# Reading a minibinder interface through its substitutions

The target is a bacterial RelE/ParE family toxin from a type II toxin-antitoxin system.

Target sequence: MKILHNKRRIQRTKRFARDIKKISESVQKEAFQISQKLADDIFHASLNVCSMTGLKGIYRVVIKKDYRMIFSFDRENLYLLRIGHRKDIYRKMEL

Starting minibinder: EEEEAEEEILESIKSSEKEAERLIKKMDEDSELRPLVEKILKVLVRKAAKPKSKSQATRLSLYFNMLVHIIENGGSAEDLQRLYRKIKEQQ

This is the structural model for those sequences.
């Protein structure tokens, strides 16, 4: 842990842990790198972030074109909520 | 068609703008972040009045939402400064 106050701690939900097991190692590695970038700077220039329609405070970031990682944040934490293929991820959030 | 989609985006921006104004009214008057938040909101409102494209309108909506989120959830001055730079870069 750095003594600096700018980096958010990464928190993963049980659903996220379940989701991550269903995707390839290549996507898992990219998700890890993106999560570190988000934890360092929620506005990191290399990241493609959008709001989730109808879900306040919930965002998605693009991973390798076809995958999405769903997250939220507060001052101290980055919450990884879901991860999956773009065709499936929005259905998961509606339920 | 595209006119209908544009109207949806504009309505979303107006909704976000109203929410941001409401939240600023709720901020402590002596908050050190208030001047920066007001500055960000002013730029967002100006750009949202006449978006250059559908892509820009969508991104402006995101920035309104993130501004509201940061205010409500205790984001830092650094977060707000980064957001401001992001908005200024989006021409």
């Amino acid at each position: 842990m750095k003594i600096l106050h700018n980096k958010r701690r990464i928190q993963r939900t049980k659903r996220f842990a379940r989701d991550i097991k269903k995707i390839s190692e290549s996507v898992q590695k990219e998700a890890f790198q993106i999560s570190q970038k988000l934890a360092d700077d929620i506005f990191h220039a290399s990241l493609n972030v959008c709001s989730m329609t109808g879900l306040k405070g919930i965002y998605r970031v693009v991973i390798k074109k076809d995958y999405r990682m769903i997250f939220s944040f507060d001052r101290e934490n980055l919450y990884l909520l879901r991860i999956g293929h773009r065709k499936d991820i929005y259905r998961k959030m509606e339920l | 068609e595209e006119e209908e989609a544009e109207e949806e985006i504009l309505e979303s921006i107006k909704s976000s703008e109203k929410e941001a104004e409401r939240l600023i009214k709720k901020m402590d008057e002596d908050s050190e972040l208030r001047p920066l938040v007001e500055k960000i909101l002013k730029v967002l409102v100006r750009k949202a009045a006449k978006p250059k494209s559908k892509s820009q309108a969508t991104r402006l909506s995101l920035y309104f939402n993130m501004l509201v989120h940061i205010i409500e959830n205790g984001g830092s001055a650094e977060d707000l400064q980064r957001l401001y730079r992001k908005i200024k870069e989006q021409q």

All structures and binding outcomes here are computed predictions, with no affinity measurements behind them.

## Trial 1: M66L, I70M, G74A, R82G

Against the starting design, our first baseline, this variant ties on predicted affinity. Binder Leu66 and Met70 keep the old contacts with target Phe43 and also reach target Phe73, while Ala74 changes little. Gly82 gives up the arginine's salt bridge to target Asp41 and its hydrogen bond to the Asp40 backbone.

Elsewhere, binder Asn65 and His69 lose hydrogen bonds to target Ser51 and Tyr59, while the binder's N-terminus gains contacts. Gains and losses may cancel, and the baseline stays.

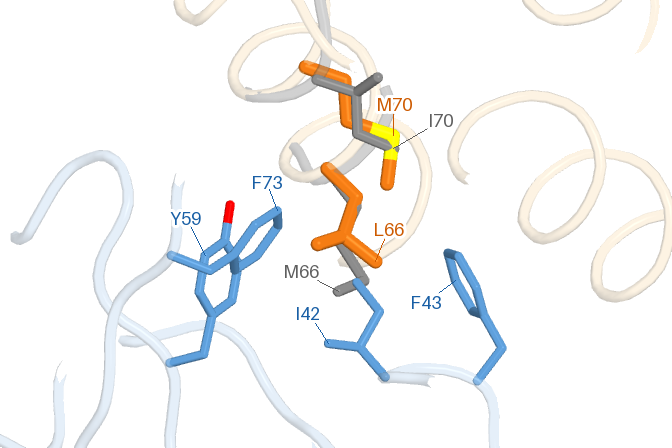
M66L and I70M near target Phe43, Tyr59 and Phe73, with old side chains gray, new ones orange and target residues blue. In every panel, a dashed line is a polar contact in that particular model; the text follows the consensus of the predictions, so the two can differ.

## Trial 2: M66F

The M66F variant shows poorer predicted binding. Binder Met66, in helix 3, lies against target Phe43 and Tyr59. Phenylalanine keeps these partners and adds target Phe73, but binder Ile70 loses its contact with Phe43. A rigid ring may fit this aromatic patch less well than a flexible methionine. The baseline keeps Met66.

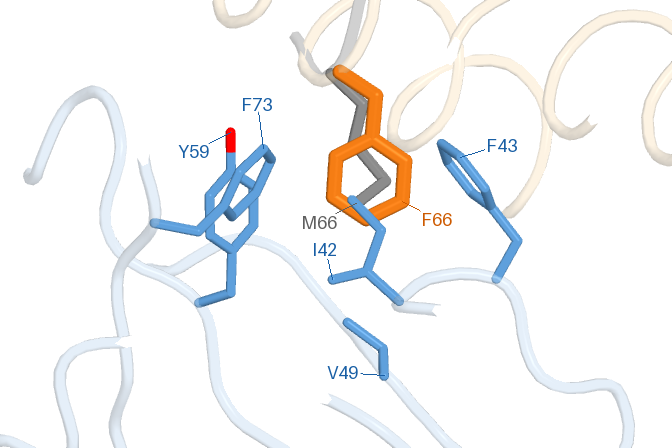
M66F among target Phe43, Tyr59 and Phe73.

## Trial 3: L62S, N65S, D79M, R82H

Set against the baseline, this variant is predicted to be a much weaker binder. It cannot be placed reliably on the target, so we can read only the old contacts.

Binder Leu62 covers target Val49, Cys50, Ser51 and Tyr59, and binder Asn65 hydrogen-bonds to Ser51. In helix 4, binder Asp79 and Arg82 form salt bridges with target Arg8 and Asp41. Removing hydrophobic bulk and charge pairs together plausibly undermines the interface, though no single substitution can be blamed. None is kept.

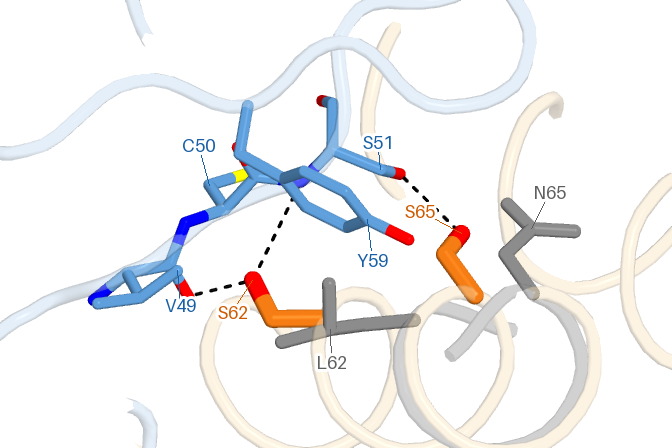
L62S and N65S beside target Val49, Cys50, Ser51 and Tyr59.

## Trial 4: E19K, L62F, H69D, L83F

In the prediction, this set seems to hurt binding badly, and again no trustworthy complex emerges. E19K reverses a charge that pairs with target Lys56. H69D removes a ring that rests against target Gly57, Tyr59 and Phe73 and hydrogen-bonds to Tyr59 and the Phe73 backbone. L62F and L83F enlarge binder leucines that meet target Tyr59 and Phe43, respectively. Any of these could disturb the fit, and the baseline stands.

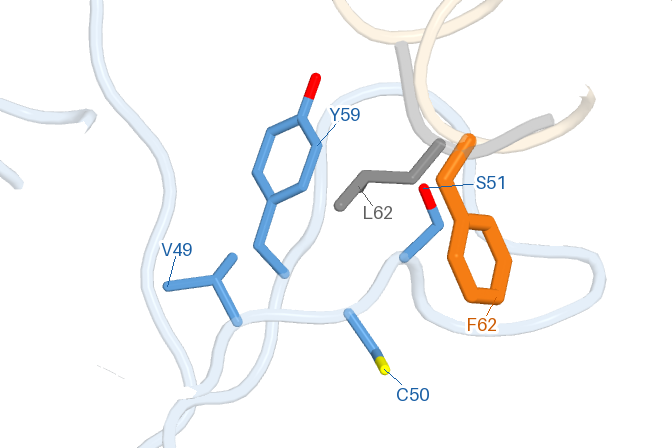
L62F near target Val49, Cys50, Ser51 and Tyr59, with the variant overlaid on the earlier design's pose.

## Trial 5: K86R

Introduced into the binder, K86R gives an improved predicted affinity. Binder Lys86, in helix 4, only grazes target Phe43 and Ala45. Arginine forms a salt bridge with target Asp41, hydrogen-bonds to the Phe43 backbone and rests against Ala45.

The charge is unchanged, so the benefit probably comes from the broad guanidinium group, which can engage several partners in this target loop at once. K86R enters the baseline.

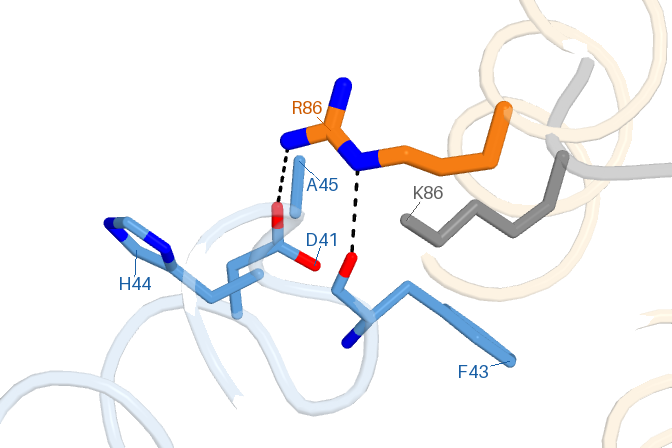
K86R beside target Asp41, Phe43 and Ala45.

## Trial 6: E78D

E78D has essentially no effect on modelled binding to the target. Binder Glu78 hydrogen-bonds to target His5 and the Asn6 backbone, whereas the shorter aspartate only brushes Asn6. These bonds apparently contribute little, perhaps because water can satisfy the same groups. The baseline retains Glu78.

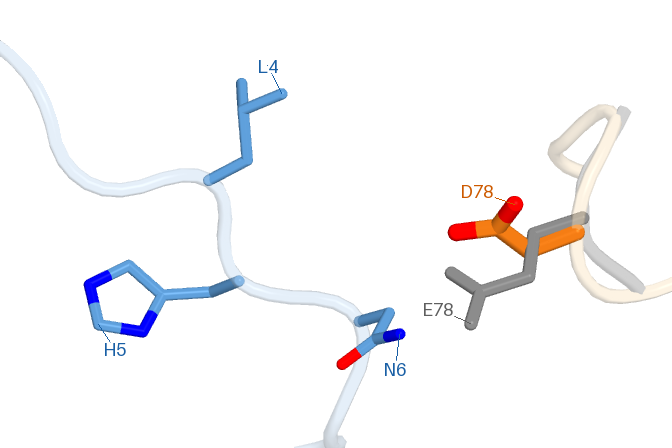
E78D next to target Leu4, His5 and Asn6.

## Trial 7: E1Q, R59E, N65Q, R86Y

Against the baseline, this variant loses heavily on predicted affinity. Binder Tyr86 still touches target Asp41 and Phe43, but a neutral hydrogen bond replaces the salt bridge to Asp41. Binder Gln65 preserves the bond to target Ser51, Gln1 merely skims target Tyr90, and binder position 59 has no lasting contact in either form.

The salt bridge from binder Glu19 to target Lys56 also disappears. Lost charge pairing is a reasonable suspect, but the substitutions are not separated, and all are dropped.

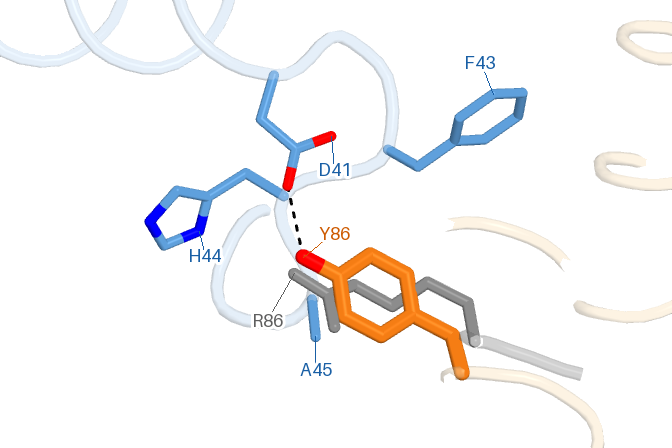
R86Y beside target Asp41, Phe43 and Ala45.

## Trial 8: N73I

The N73I variant shows better predicted binding. Binder Asn73, at the end of helix 3, makes only glancing contact with target Arg75. Isoleucine settles against target Phe73 and Asp74. Its branched hydrocarbon probably extends the hydrophobic interface over a ring that the polar amide left unused. N73I joins K86R in the baseline.

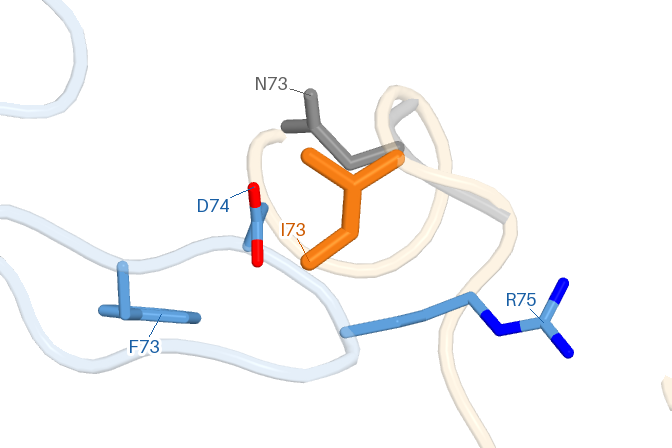
N73I near target Phe73, Asp74 and Arg75.

## Trial 9: V37A, R59W, I70V, E78D

Set against the baseline, this variant is a stronger binder in the prediction. Binder positions 37 and 59 have no persistent target contact before or after. Val70 touches target Phe43 and Phe73 more lightly than isoleucine did, and position 78 stays loosely beside target His5 and Asn6.

Elsewhere, binder Glu2 gains a hydrogen bond to target Tyr90, and binder Arg82 trades its bond to the target Asp40 backbone for contact with Phe43. The substituted residues' own contacts do not explain the gain, which may be indirect. All four substitutions are carried forward together.

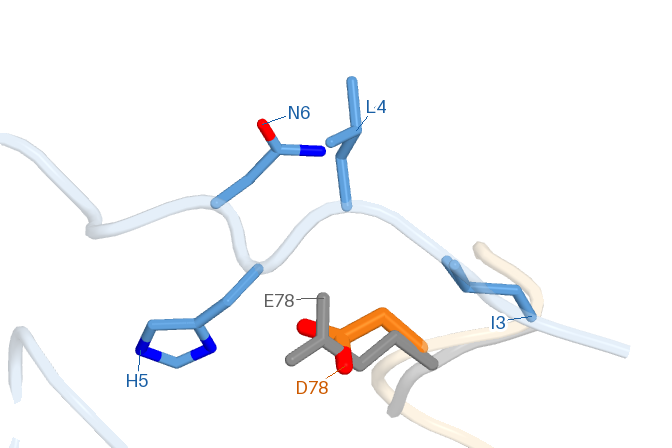
E78D alongside target Ile3, Leu4, His5 and Asn6.

## Trial 10: V68Y

V68Y seems to hurt modelled binding severely. Valine and tyrosine at this helix 3 position both make only marginal contact with target Lys56, but the variant loses the salt bridge between binder Glu72 and that lysine. The large ring may disturb the local arrangement, although the contacts give only a partial explanation. Val68 stays.

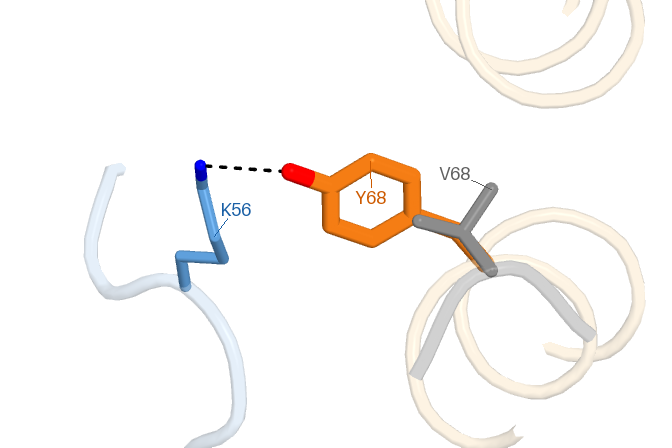
V68Y near target Lys56.

## Trial 11: E2R, E19K, A77F, L83I

Introduced together, these substitutions give a compromised predicted affinity. Binder Glu2 forms a salt bridge with target Arg68 and both touches and hydrogen-bonds to Tyr90. Arg2 does none of this, although neighboring Glu1 picks up salt bridges to target Arg60 and Arg68.

Binder Lys19 brings a like charge near target Lys56. Ile83 preserves the contact with target Phe43, and position 77 remains uninvolved. The charge reversals near basic target residues are the likeliest cause, and the baseline is unchanged.

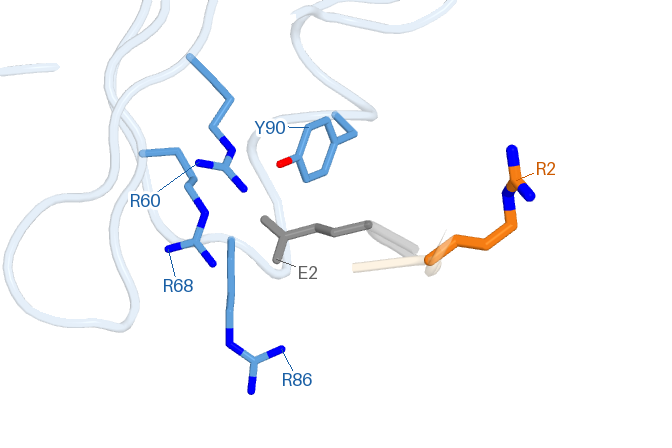
E2R with target Arg60, Arg68, Arg86 and Tyr90.

## Trial 12: E1S, R46K, E72K, I73N

This combination is predicted to impair binding to the target. E72K turns the salt bridge with target Lys56 into a close approach of positive charges. I73N undoes the substitution from trial 8, giving up the contact with target Phe73.

Binder positions 1 and 46 make no stable target contact, yet binder Glu2 loses its hold on target Arg68 and Tyr90. Each of these losses could contribute, and the variant is set aside.

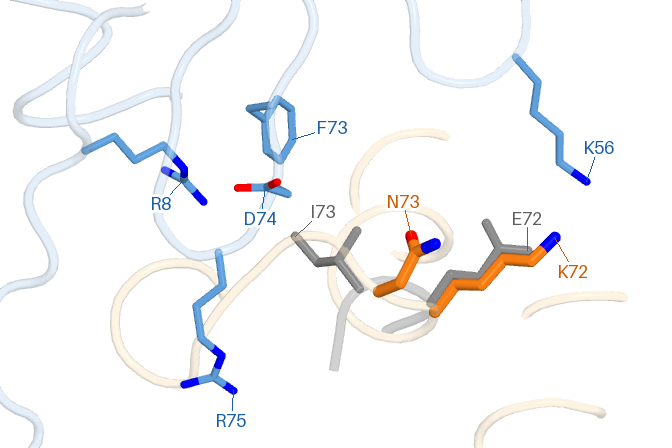
I73N and E72K with target Lys56, Phe73, Asp74 and Arg75.

## Trial 13: T58Q

Against the baseline, the T58Q variant ties on computed affinity. Binder Thr58 just reaches target Cys50, and glutamine has no consistent partner. This position seems peripheral enough to accept either polar side chain. The baseline keeps Thr58.

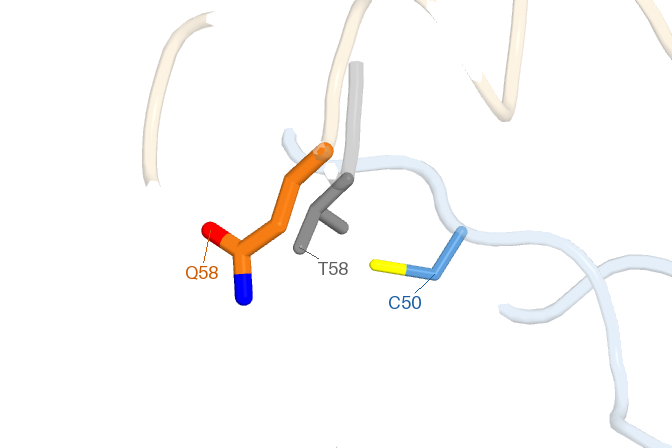
T58Q near target Cys50.

## Trial 14: N65S

The N65S variant shows poorer modelled binding. Binder Asn65 hydrogen-bonds to Ser51 on a target strand, while serine only brushes Ser51 and Tyr59. A new contact between binder Leu62 and Ser51 does not make up the difference.

Serine can form hydrogen bonds but is probably too short here. Since asparagine lost this bond in the tie of trial 1, its bulk may matter too. Asn65 stays.

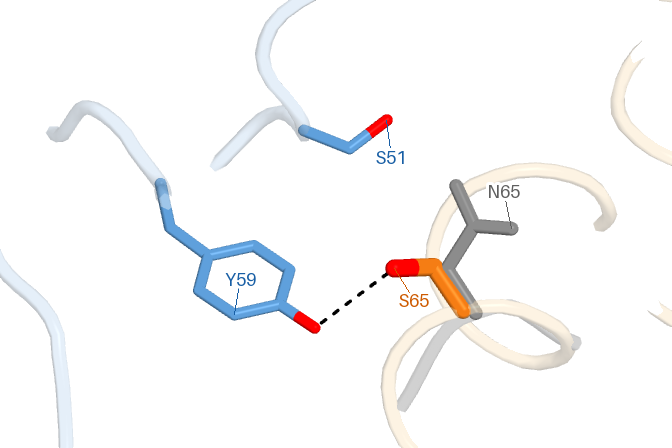
N65S beside target Ser51 and Tyr59.

## Trial 15: L62S, M66W, A77M, L83F

Set against the baseline, this variant is expected to be a far weaker binder. Binder Ser62 keeps contact with target Cys50 and hydrogen-bonds to the Ser51 backbone, but loses the leucine's hydrophobic contacts with Val49 and Tyr59. Binder Trp66 adds target Phe73, as phenylalanine did in trial 2.

Binder Phe83 still meets target Phe43, binder Arg82 no longer does, and Met77 has no regular partner. A gap at position 62 and crowding around Phe43 could both contribute. Nothing is carried forward.

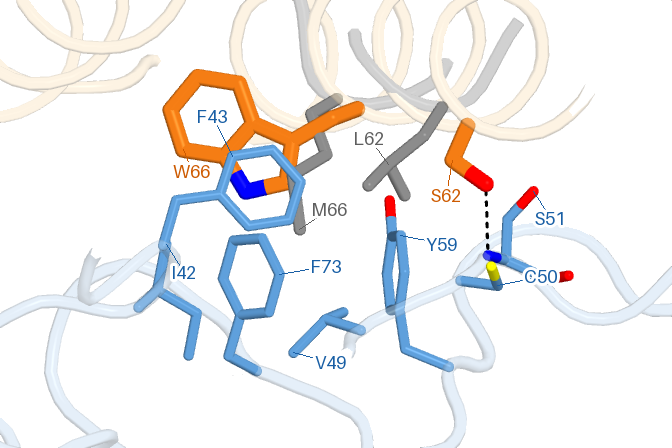
M66W and L62S among target Phe43, Val49, Cys50, Ser51, Tyr59 and Phe73.

## Trial 16: V68Q

V68Q seems to hurt predicted binding sharply. Like valine, glutamine hardly touches target Lys56, and the only contact lost is between binder Arg82 and target Phe43. That does not explain so large a drop.

Both tyrosine and glutamine are larger and more polar than valine, so this position may need a compact nonpolar residue to support the binder's own structure. The baseline retains Val68.

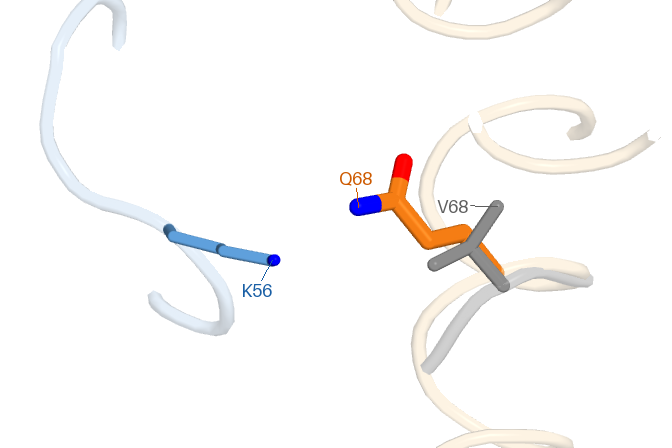
V68Q near target Lys56.

## Trial 17: E1S, T58Q, E72K, I73N

Introduced into the binder, this set gives a badly compromised predicted affinity. Binder Lys72 loses the salt bridge to target Lys56, and Asn73 loses contact with target Phe73. Ser1 and Gln58 have no stable partners, and binder Glu2 again lets go of target Arg68 and Tyr90.

The set differs from trial 12 by having T58Q, which was neutral alone, in place of R46K. The contacts do not explain the steeper decline, and the baseline stands.

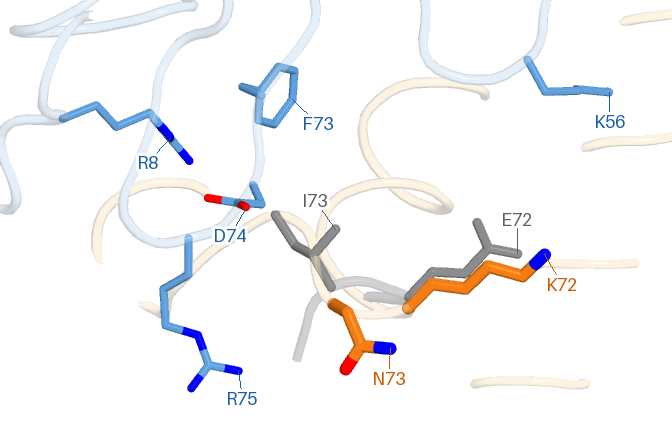
I73N and E72K shown with target Lys56, Phe73, Asp74 and Arg75.

## What this target wants from a binder

The best design is the baseline from trial 9, carrying V37A, R59W, I70V, N73I, E78D and K86R. It is predicted to bind far better than the starting design, with a confidently modelled interface.

Final sequence: EEEEAEEEILESIKSSEKEAERLIKKMDEDSELRPLAEKILKVLVRKAAKPKSKSQATWLSLYFNMLVHVIEIGGSADDLQRLYRRIKEQQ

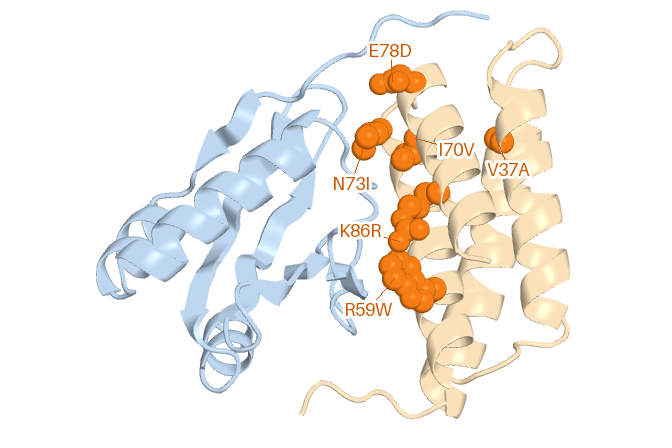
The final complex, with the target pale blue, the binder pale orange and side chains that differ from the start as orange spheres.

The predictions favor aliphatic side chains over the target's aromatic patch of Phe43, Tyr59 and Phe73. Binder Leu62, Met66, Ile73 and Leu83 cover this surface, with single substitutions supporting methionine over phenylalanine at 66 and isoleucine over asparagine at 73. Binder His69 adds both ring contact and hydrogen bonds, and Asn65 has the reach for target Ser51.

Around this patch, the predictions favor complementary charges. Binder Glu2, Glu72 and Asp79 pair with target Arg68, Lys56 and Arg8, and binder Arg82 pairs with target Asp41. Arginine is preferred to lysine at binder position 86, although in the final model it rests against target Phe43 and Ala45 without its earlier salt bridge. Binder positions 58 and 78 tolerate the modest polar changes tried.

The predictions disfavor large rings at binder position 66, serine at 65, and tyrosine or glutamine in place of Val68, despite that residue's slight target contact. Evidence from combined substitutions also argues, less directly, against shrinking binder Leu62 or placing positive charges near target Lys56 and Arg68.